A phenylalanine on one helix of the target, an MraZ domain-containing protein from Phycisphaerae, lay among lysines and arginines, giving the site a hydrophobic patch with a positively charged rim. The binder was a nanobody. All structures and binding effects described here were computed, and none is an experimental measurement.

Target sequence: MKFFGEVANQPVDPKGRLTIPKQFRAGLEEESQIFLHKYQLEVLRLVPFSTLKKEAKKYKKRAKARHLAREEFFRTFTPVTLDSQGRLLIPGVLRESYVSGDKVFVSGLGDYIKLYFNTSVEEIPDGKEHLDQIDSSA

Starting nanobody: QVQLVESGGGLVQAGGSLRLSCAASGSTFRNYSMGWYRQAPGKQRDFLAVIDIVGDTDYADSVKGRFTISRDNAKNTAYLQMNSLKVEDTAVYYCAATLVNRSTPDYWGQGTQVTVSS

Co-folded model of the target and the binder:
């Protein structure tokens, strides 16, 4: 665990770039790869490679149709990078699903980060997906 | 963009071995599944092997047990070790890169000829 704490009202610029809170940047920068994960409507996870690798292993062990498990798991992840200013571009294919405002609530959950779009601080969902189940959809 | 260059092809006797390399240039090799394909004259391009971003592999039945795909992310290179080669393995061999969340290759190399003589 690298990601702790919450930051409200992080801006998303007109190009779809999100400034990552400074407290999360070191944990992301030490990873060789980071990914956006389509988690729920208007909710993304920001997932480092170390976490994706553990989840891929769990998913493949629990997959009913092992020959399809690779595609089913990976299709919900999109590789992204931080720029030198700590900004992350939300790709256009994902932006239409959840970027309808200019603010995001950012929550560190130990091994990954959740990004809540269109959610006020007072109404942040506290639901947890079943990480022990095969979950390749958001 | 990613550019892919295959090397290591050539002439080999049946029963022999070759190791193909696929050097990637451009950005984020680590985010791509790497695959090997081949095309014999007058035939369609056939899938041979894939290695995903976490290192798991799959193979076509025709090469399972004889061919081994691997990757070295530090060198931006994928490999295909080909053992127990048969004359029917004669083809142009292509590497391909598929972004982690895609199902079809985004980039292809120009190919390297492998010829297996009896």
């Amino acid at each position: 665990m690298k990601f702790f704490g919450e930051v409200a009202n992080q801006p998303v610029d007109p190009k779809g770039r999100l400034t990552i809170p400074k407290q999360f940047r070191a944990g992301l920068e030490e990873e060789s790869q980071i990914f956006l994960h389509k988690y729920q409507l208007e909710v993304l996870r920001l997932v480092p490679f170390s976490t994706l690798k553990k989840e891929a292993k769990k998913y493949k062990k629990r997959a009913k149709a092992r020959h399809l498990a690779r595609e089913e798991f990976f299709r919900t992840f999109t590789p992204v990078t931080l720029d030198s200013q700590g900004r992350l571009l939300i790709p256009g294919v994902l932006r239409e699903s959840y970027v309808s405002g200019d603010k995001v609530f950012v929550s560190g959950l130990g091994d990954y980060i959740k990004l809540y779009f269109n959610t006020s601080v007072e109404e942040i969902p506290d639901g947890k997906e079943h990480l022990d189940q095969i979950d390749s959809s958001a | 963009q990613v550019q892919l260059v295959e090397s290591g092809g050539g002439l080999v006797q049946a029963g022999g071995s070759l190791r193909l390399s696929c050097a990637a240039s451009g950005s984020t090799f680590r985010n791509y599944s790497m695959g090997w394909y081949r095309q014999a004259p007058g035939k369609q391009r056939d899938f041979l092997a894939v290695i995903d971003i976490v290192g798991d592999t799959d193979y076509a039945d025709s090469v399972k047990g004889r061919f081994t795909i691997s990757r070295d992310n530090a060198k931006n290179t994928a490999y295909l070790q080909m053992n127990s080669l048969k004359v029917e393995d004669t083809a142009v061999y292509y590497c391909a890169a598929t972004l982690v969340n895609r199902s079809t290759p985004d980039y292809w190399g120009q190919g390297t000829q492998v010829t297996v003589s009896s």

Residues are numbered sequentially along each chain, without an antibody numbering scheme. Initially the nanobody's CDR1 lay by target Gln33, CDR2 faced the central Phe74 along with Lys60 and Arg70, and CDR3 reached the strand bearing Phe77 to Pro79. Each round altered the parent sequence, the best design up to that point.

## Round 1: Thr28Asn and Asn31Ile

Together, Thr28Asn and Asn31Ile in CDR1 raised predicted affinity. Asn28 grazed target Gln33, where threonine had made no steady contact. Ile31 replaced a hydrogen bond to Gln33 with packing and still lay against target Pro79. The binder's Arg30 lost its hold on Gln33, and its Leu99 left Pro79. These contacts did not clearly explain the gain, and neither substitution could be credited alone. Both entered the parent sequence.

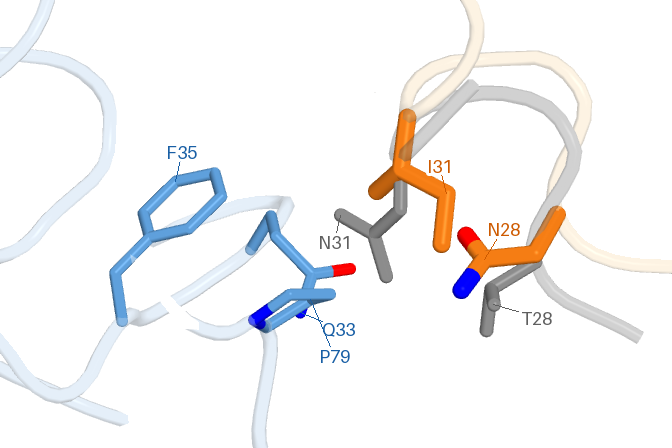
Asn31Ile and Thr28Asn near target Gln33, Phe35 and Pro79, with old side chains gray, new ones orange and target residues blue. Each close-up shows one of several predicted models, with close polar atoms joined by dashes; the text follows the consensus of the predictions, so the two can differ.

## Round 2: Ile53Pro

The CDR2 substitution Ile53Pro was predicted to bind far worse. Isoleucine had packed against target Phe35, Phe49 and Phe74, whereas the variant could not be placed reliably. Proline probably filled this aromatic cluster poorly, and its ring may have distorted the loop.

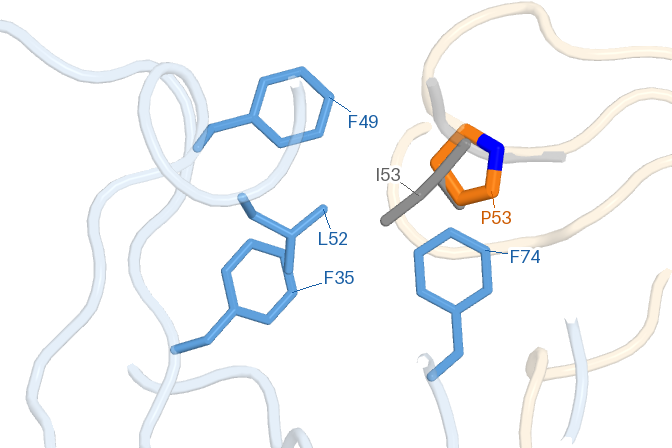
Ile53Pro overlaid on the parent pose, with target Phe35, Phe49, Leu52 and Phe74.

## Round 3: Ile31Tyr and Val50Trp

With Ile31Tyr in CDR1 and Val50Trp in CDR2, predicted affinity fell steeply. Ile31 had rested on target Gln33 and Pro79, while Val50 only brushed target Arg70. No dependable binding mode emerged. Either large ring might have crowded the interface, and both were discarded.

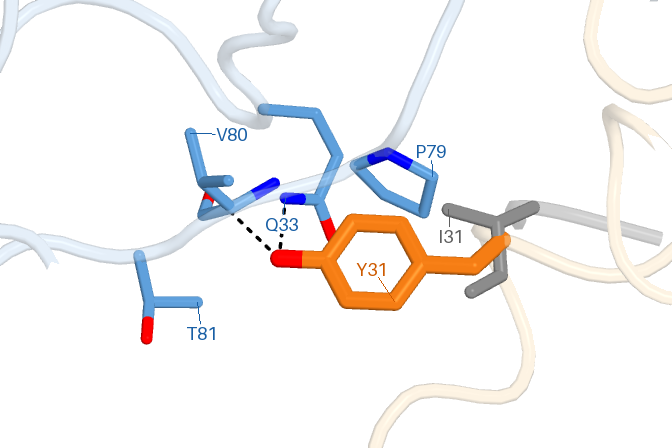
Ile31Tyr beside target Gln33, Pro79, Val80 and Thr81.

## Round 4: Asn101Asp

Asn101Asp, in CDR3, caused a large drop in predicted affinity. Asparagine had packed against target Arg75 and hydrogen-bonded to the backbone of target Phe77; the variant's position was uncertain. Aspartate has a similar shape but lacks the amide's hydrogen-bond donor, which likely mattered more than any attraction to the arginine.

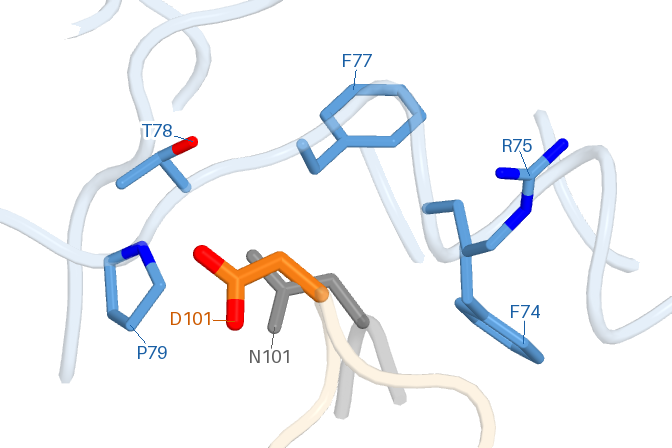
Asn101Asp with target Phe74, Arg75, Phe77, Thr78 and Pro79.

## Round 5: Asn28His and Val100Ala

A variant combining Asn28His in CDR1 with Val100Ala in CDR3 was predicted to bind much worse. Asn28 had only skimmed target Gln33, but Val100 had packed against target Phe74 and Pro79. Trimming that hydrophobic contact was a plausible cause, although without a trustworthy pose or separate variants the histidine could not be excluded.

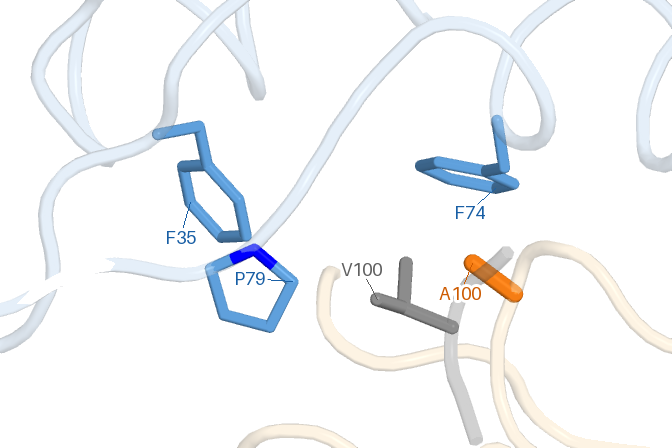
Val100Ala overlaid on the parent pose, near target Phe35, Phe74 and Pro79.

## Round 6: Asp52Val

After Asp52Val in CDR2, predicted affinity fell sharply. Aspartate had formed salt bridges with target Lys60 and Arg70 while packing against Arg70 and Phe74. Valine offered no charge to pair with these basic residues, which may explain why no convincing complex was found.

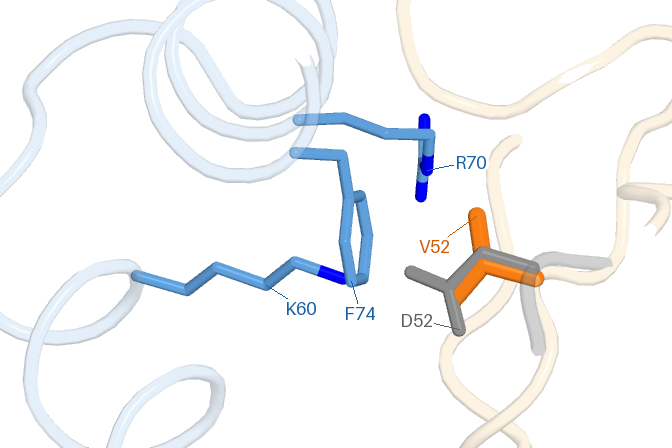
Asp52Val superimposed on the parent pose, with target Lys60, Arg70 and Phe74.

## Round 7: Asp52Glu

Asp52Glu was likewise predicted to bind far worse, and its placement was unresolved. Glutamate retained the negative charge, so charge alone appeared insufficient. Its extra methylene may have pushed the carboxylate past the spot where aspartate met target Lys60 and Arg70.

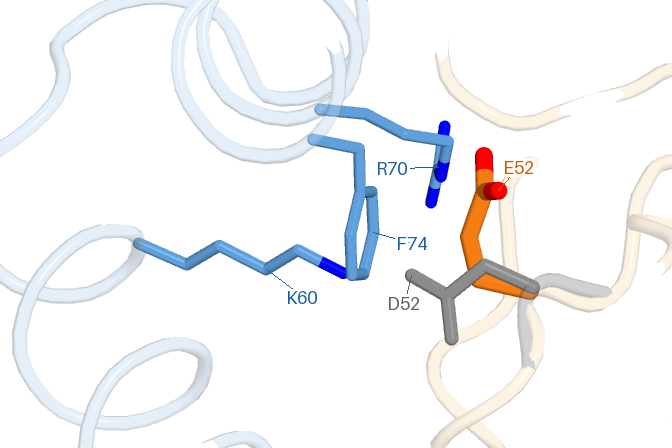
Asp52Glu set onto the parent pose beside target Lys60, Arg70 and Phe74.

## Round 8: Asp56Asn

The substitution Asp56Asn in CDR2 lowered predicted affinity greatly. Asparagine still packed against target Lys60, but a neutral hydrogen bond replaced the salt bridge. The binder's Asp52 also lost its bridge to Lys60, and its Val54 left target Phe74. The result suggested that this basic rim favored a full negative charge.

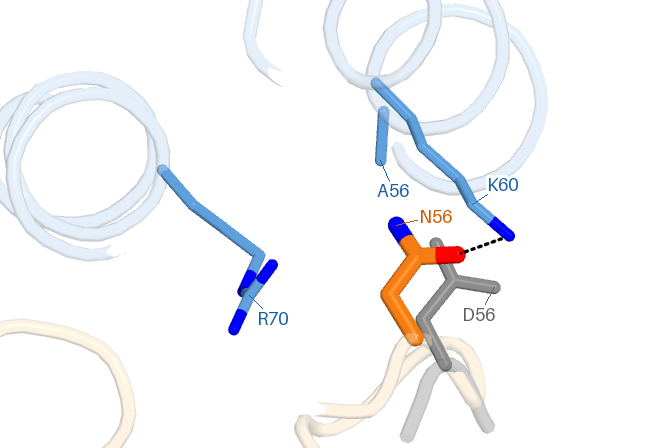
Asp56Asn near target Ala56, Lys60 and Arg70.

## Round 9: Asp52Trp

For Asp52Trp, the predicted loss of affinity was large, and no credible pose remained. Tryptophan removed the charge that had paired with target Lys60 and Arg70, and was probably too bulky for the space beside target Phe74.

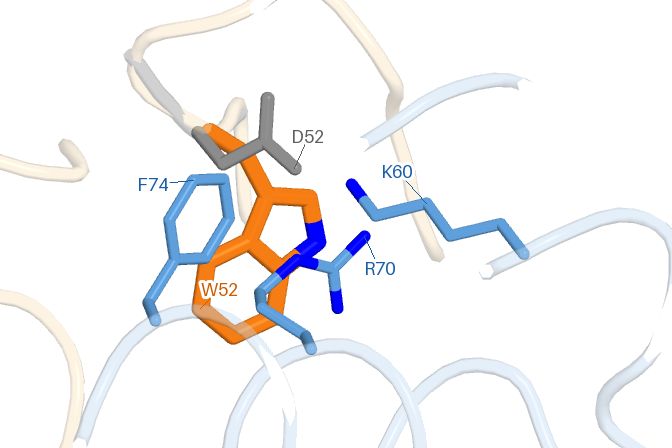
Asp52Trp overlaid on the parent pose, with target Lys60, Arg70 and Phe74.

## Round 10: Gly55Asp

Gly55Asp in CDR2 was predicted to bind better and joined the parent sequence. Neither glycine nor aspartate touched the target steadily, so the effect seemed indirect. The binder's Asp56 gained a salt bridge to target Arg70, while its Asp52 lost the one to Lys60 and its Val54 left Phe74. Added negative charge near the basic rim, or a shift in the loop, may have helped. The same two contacts had been lost in round 8, so their loss alone was unlikely to explain that decline.

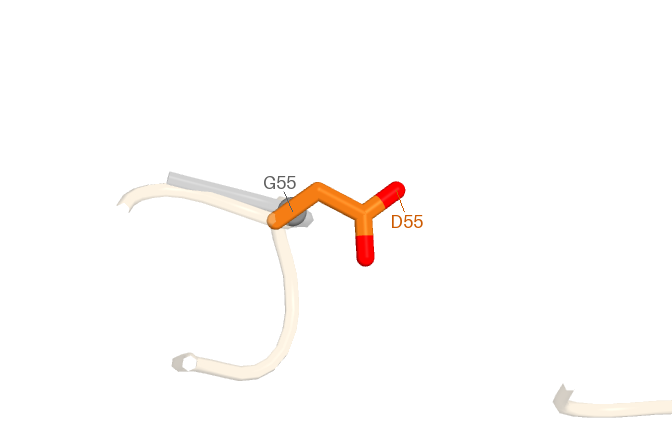
Gly55Asp, with no target residue close enough to be drawn.

## Round 11: Val54Tyr

Predicted affinity dropped steeply with Val54Tyr in CDR2. Valine had nestled against the helical target residues Phe49 and Lys53. The variant had no reliable placement, perhaps because tyrosine needed more room than this surface allowed.

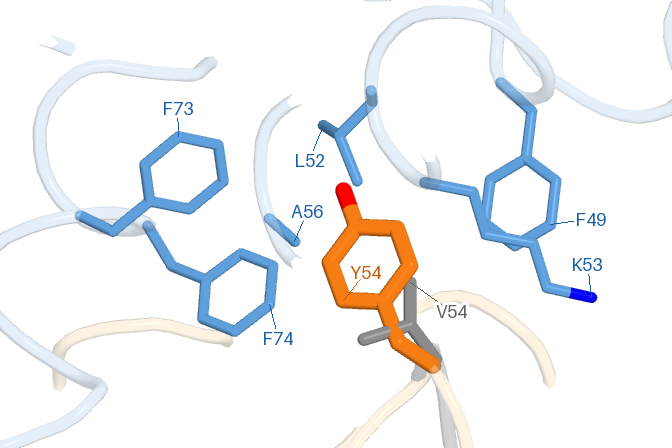
Val54Tyr superimposed on the parent pose, among target Phe49, Leu52, Lys53, Ala56, Phe73 and Phe74.

## Round 12: Val100Arg

The Val100Arg variant in CDR3 was predicted to bind much worse and could not be docked with confidence. A long, charged side chain had replaced the valine lying on target Phe74 and Pro79. This was consistent with round 5 in suggesting a need for a compact hydrophobic residue large enough to reach both.

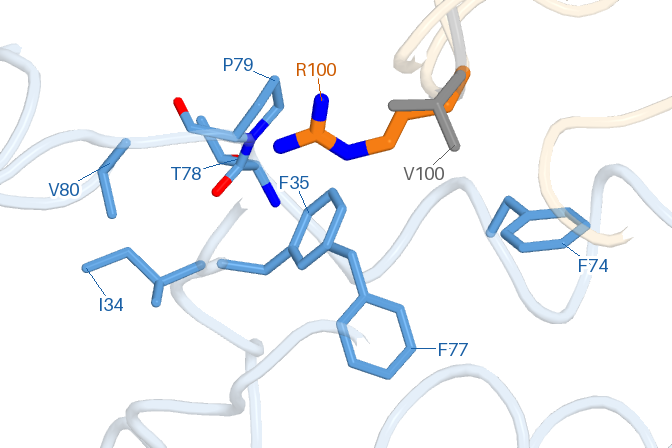
Val100Arg overlaid on the parent pose, with target Ile34, Phe35, Phe74 and Phe77 through Val80.

## Round 13: Asp56Thr

Asp56Thr lowered predicted affinity. Threonine kept the packing against target Lys60 but gave up the salt bridges to Lys60 and Arg70, and the binder's Val54 shifted from target Phe49 to target Ala56. As with asparagine, the missing charge was the likely cause. The penalty was smaller this time, though the parent sequences differed.

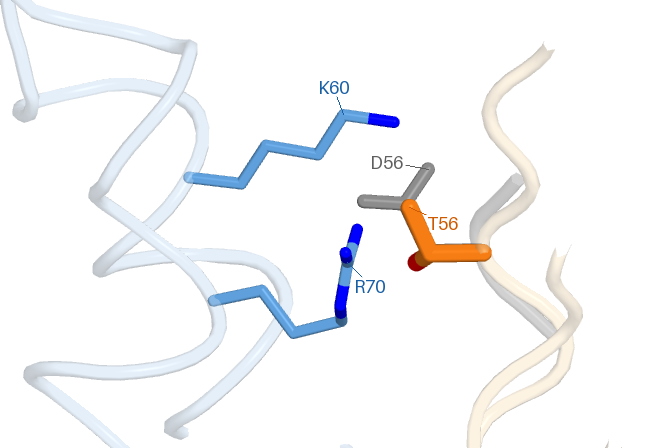
Asp56Thr beside target Lys60 and Arg70.

## Round 14: Asp52Ser

With Asp52Ser, predicted affinity again fell sharply, leaving the binding mode undetermined. Serine was small and polar but could not reproduce the salt bridge to target Arg70, and offered less packing surface to Phe74. Together, the replacements at this position implied that both aspartate's charge and its length mattered.

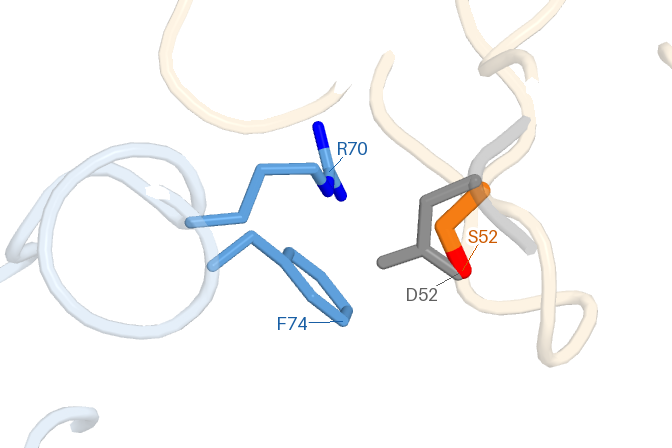
Asp52Ser set onto the parent pose, near target Arg70 and Phe74.

## Round 15: Ile31Asn

Ile31Asn restored the original CDR1 residue, and predicted affinity rose. Asparagine hydrogen-bonded to target Gln33, where isoleucine had only packed, and kept the contact with Pro79. The binder's Arg30 left target Ser32 and regained its packing and backbone hydrogen bond with Gln33, while its Asn28 lost a hydrogen bond it had by then formed there. Binder Asn101 gained packing against target Phe77. A polar partner seemed to suit Gln33, hinting that the gain in round 1 came from Asn28. The substitution was retained.

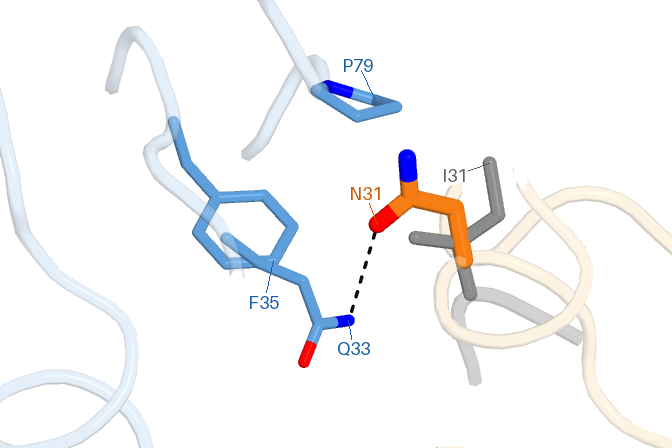
Ile31Asn with target Gln33, Phe35 and Pro79.

## What the predictions favored

The best design came from round 15 and differed from the start only by Thr28Asn and Gly55Asp. It was predicted to bind far better than the starting nanobody, with moderate confidence in the modelled interface.

Final nanobody: QVQLVESGGGLVQAGGSLRLSCAASGSNFRNYSMGWYRQAPGKQRDFLAVIDIVDDTDYADSVKGRFTISRDNAKNTAYLQMNSLKVEDTAVYYCAATLVNRSTPDYWGQGTQVTVSS

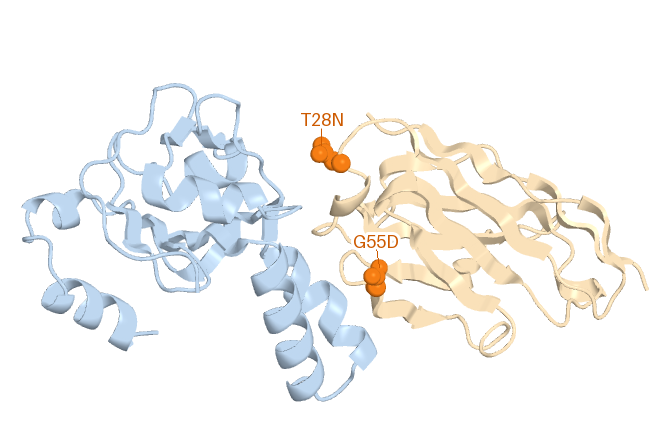
The final complex, with the target pale blue, the binder pale orange and side chains differing from the start as orange spheres.

The predictions favored compact hydrophobic side chains over the target's aromatic patch: Ile53 against Phe35 and Phe74, Val54 against Phe49 and Lys53, and Val100 against Phe74 and Pro79. The basic rim called for acids, with Asp52 paired to target Arg70 and Asp56 to both Lys60 and Arg70; Asp58, never varied, also bridged to Arg70. Neutral amides suited the edges, where Asn31 bonded to target Gln33 and Asn101 to Thr78 and the Phe77 backbone. Asn28 and Asp55 were favored despite making no steady contact in the final complex.

The changes to avoid in the binder were replacing Asp52, even with glutamate, neutralizing Asp56, and introducing proline at 53, tyrosine at 54, arginine at 100 or aspartate at 101.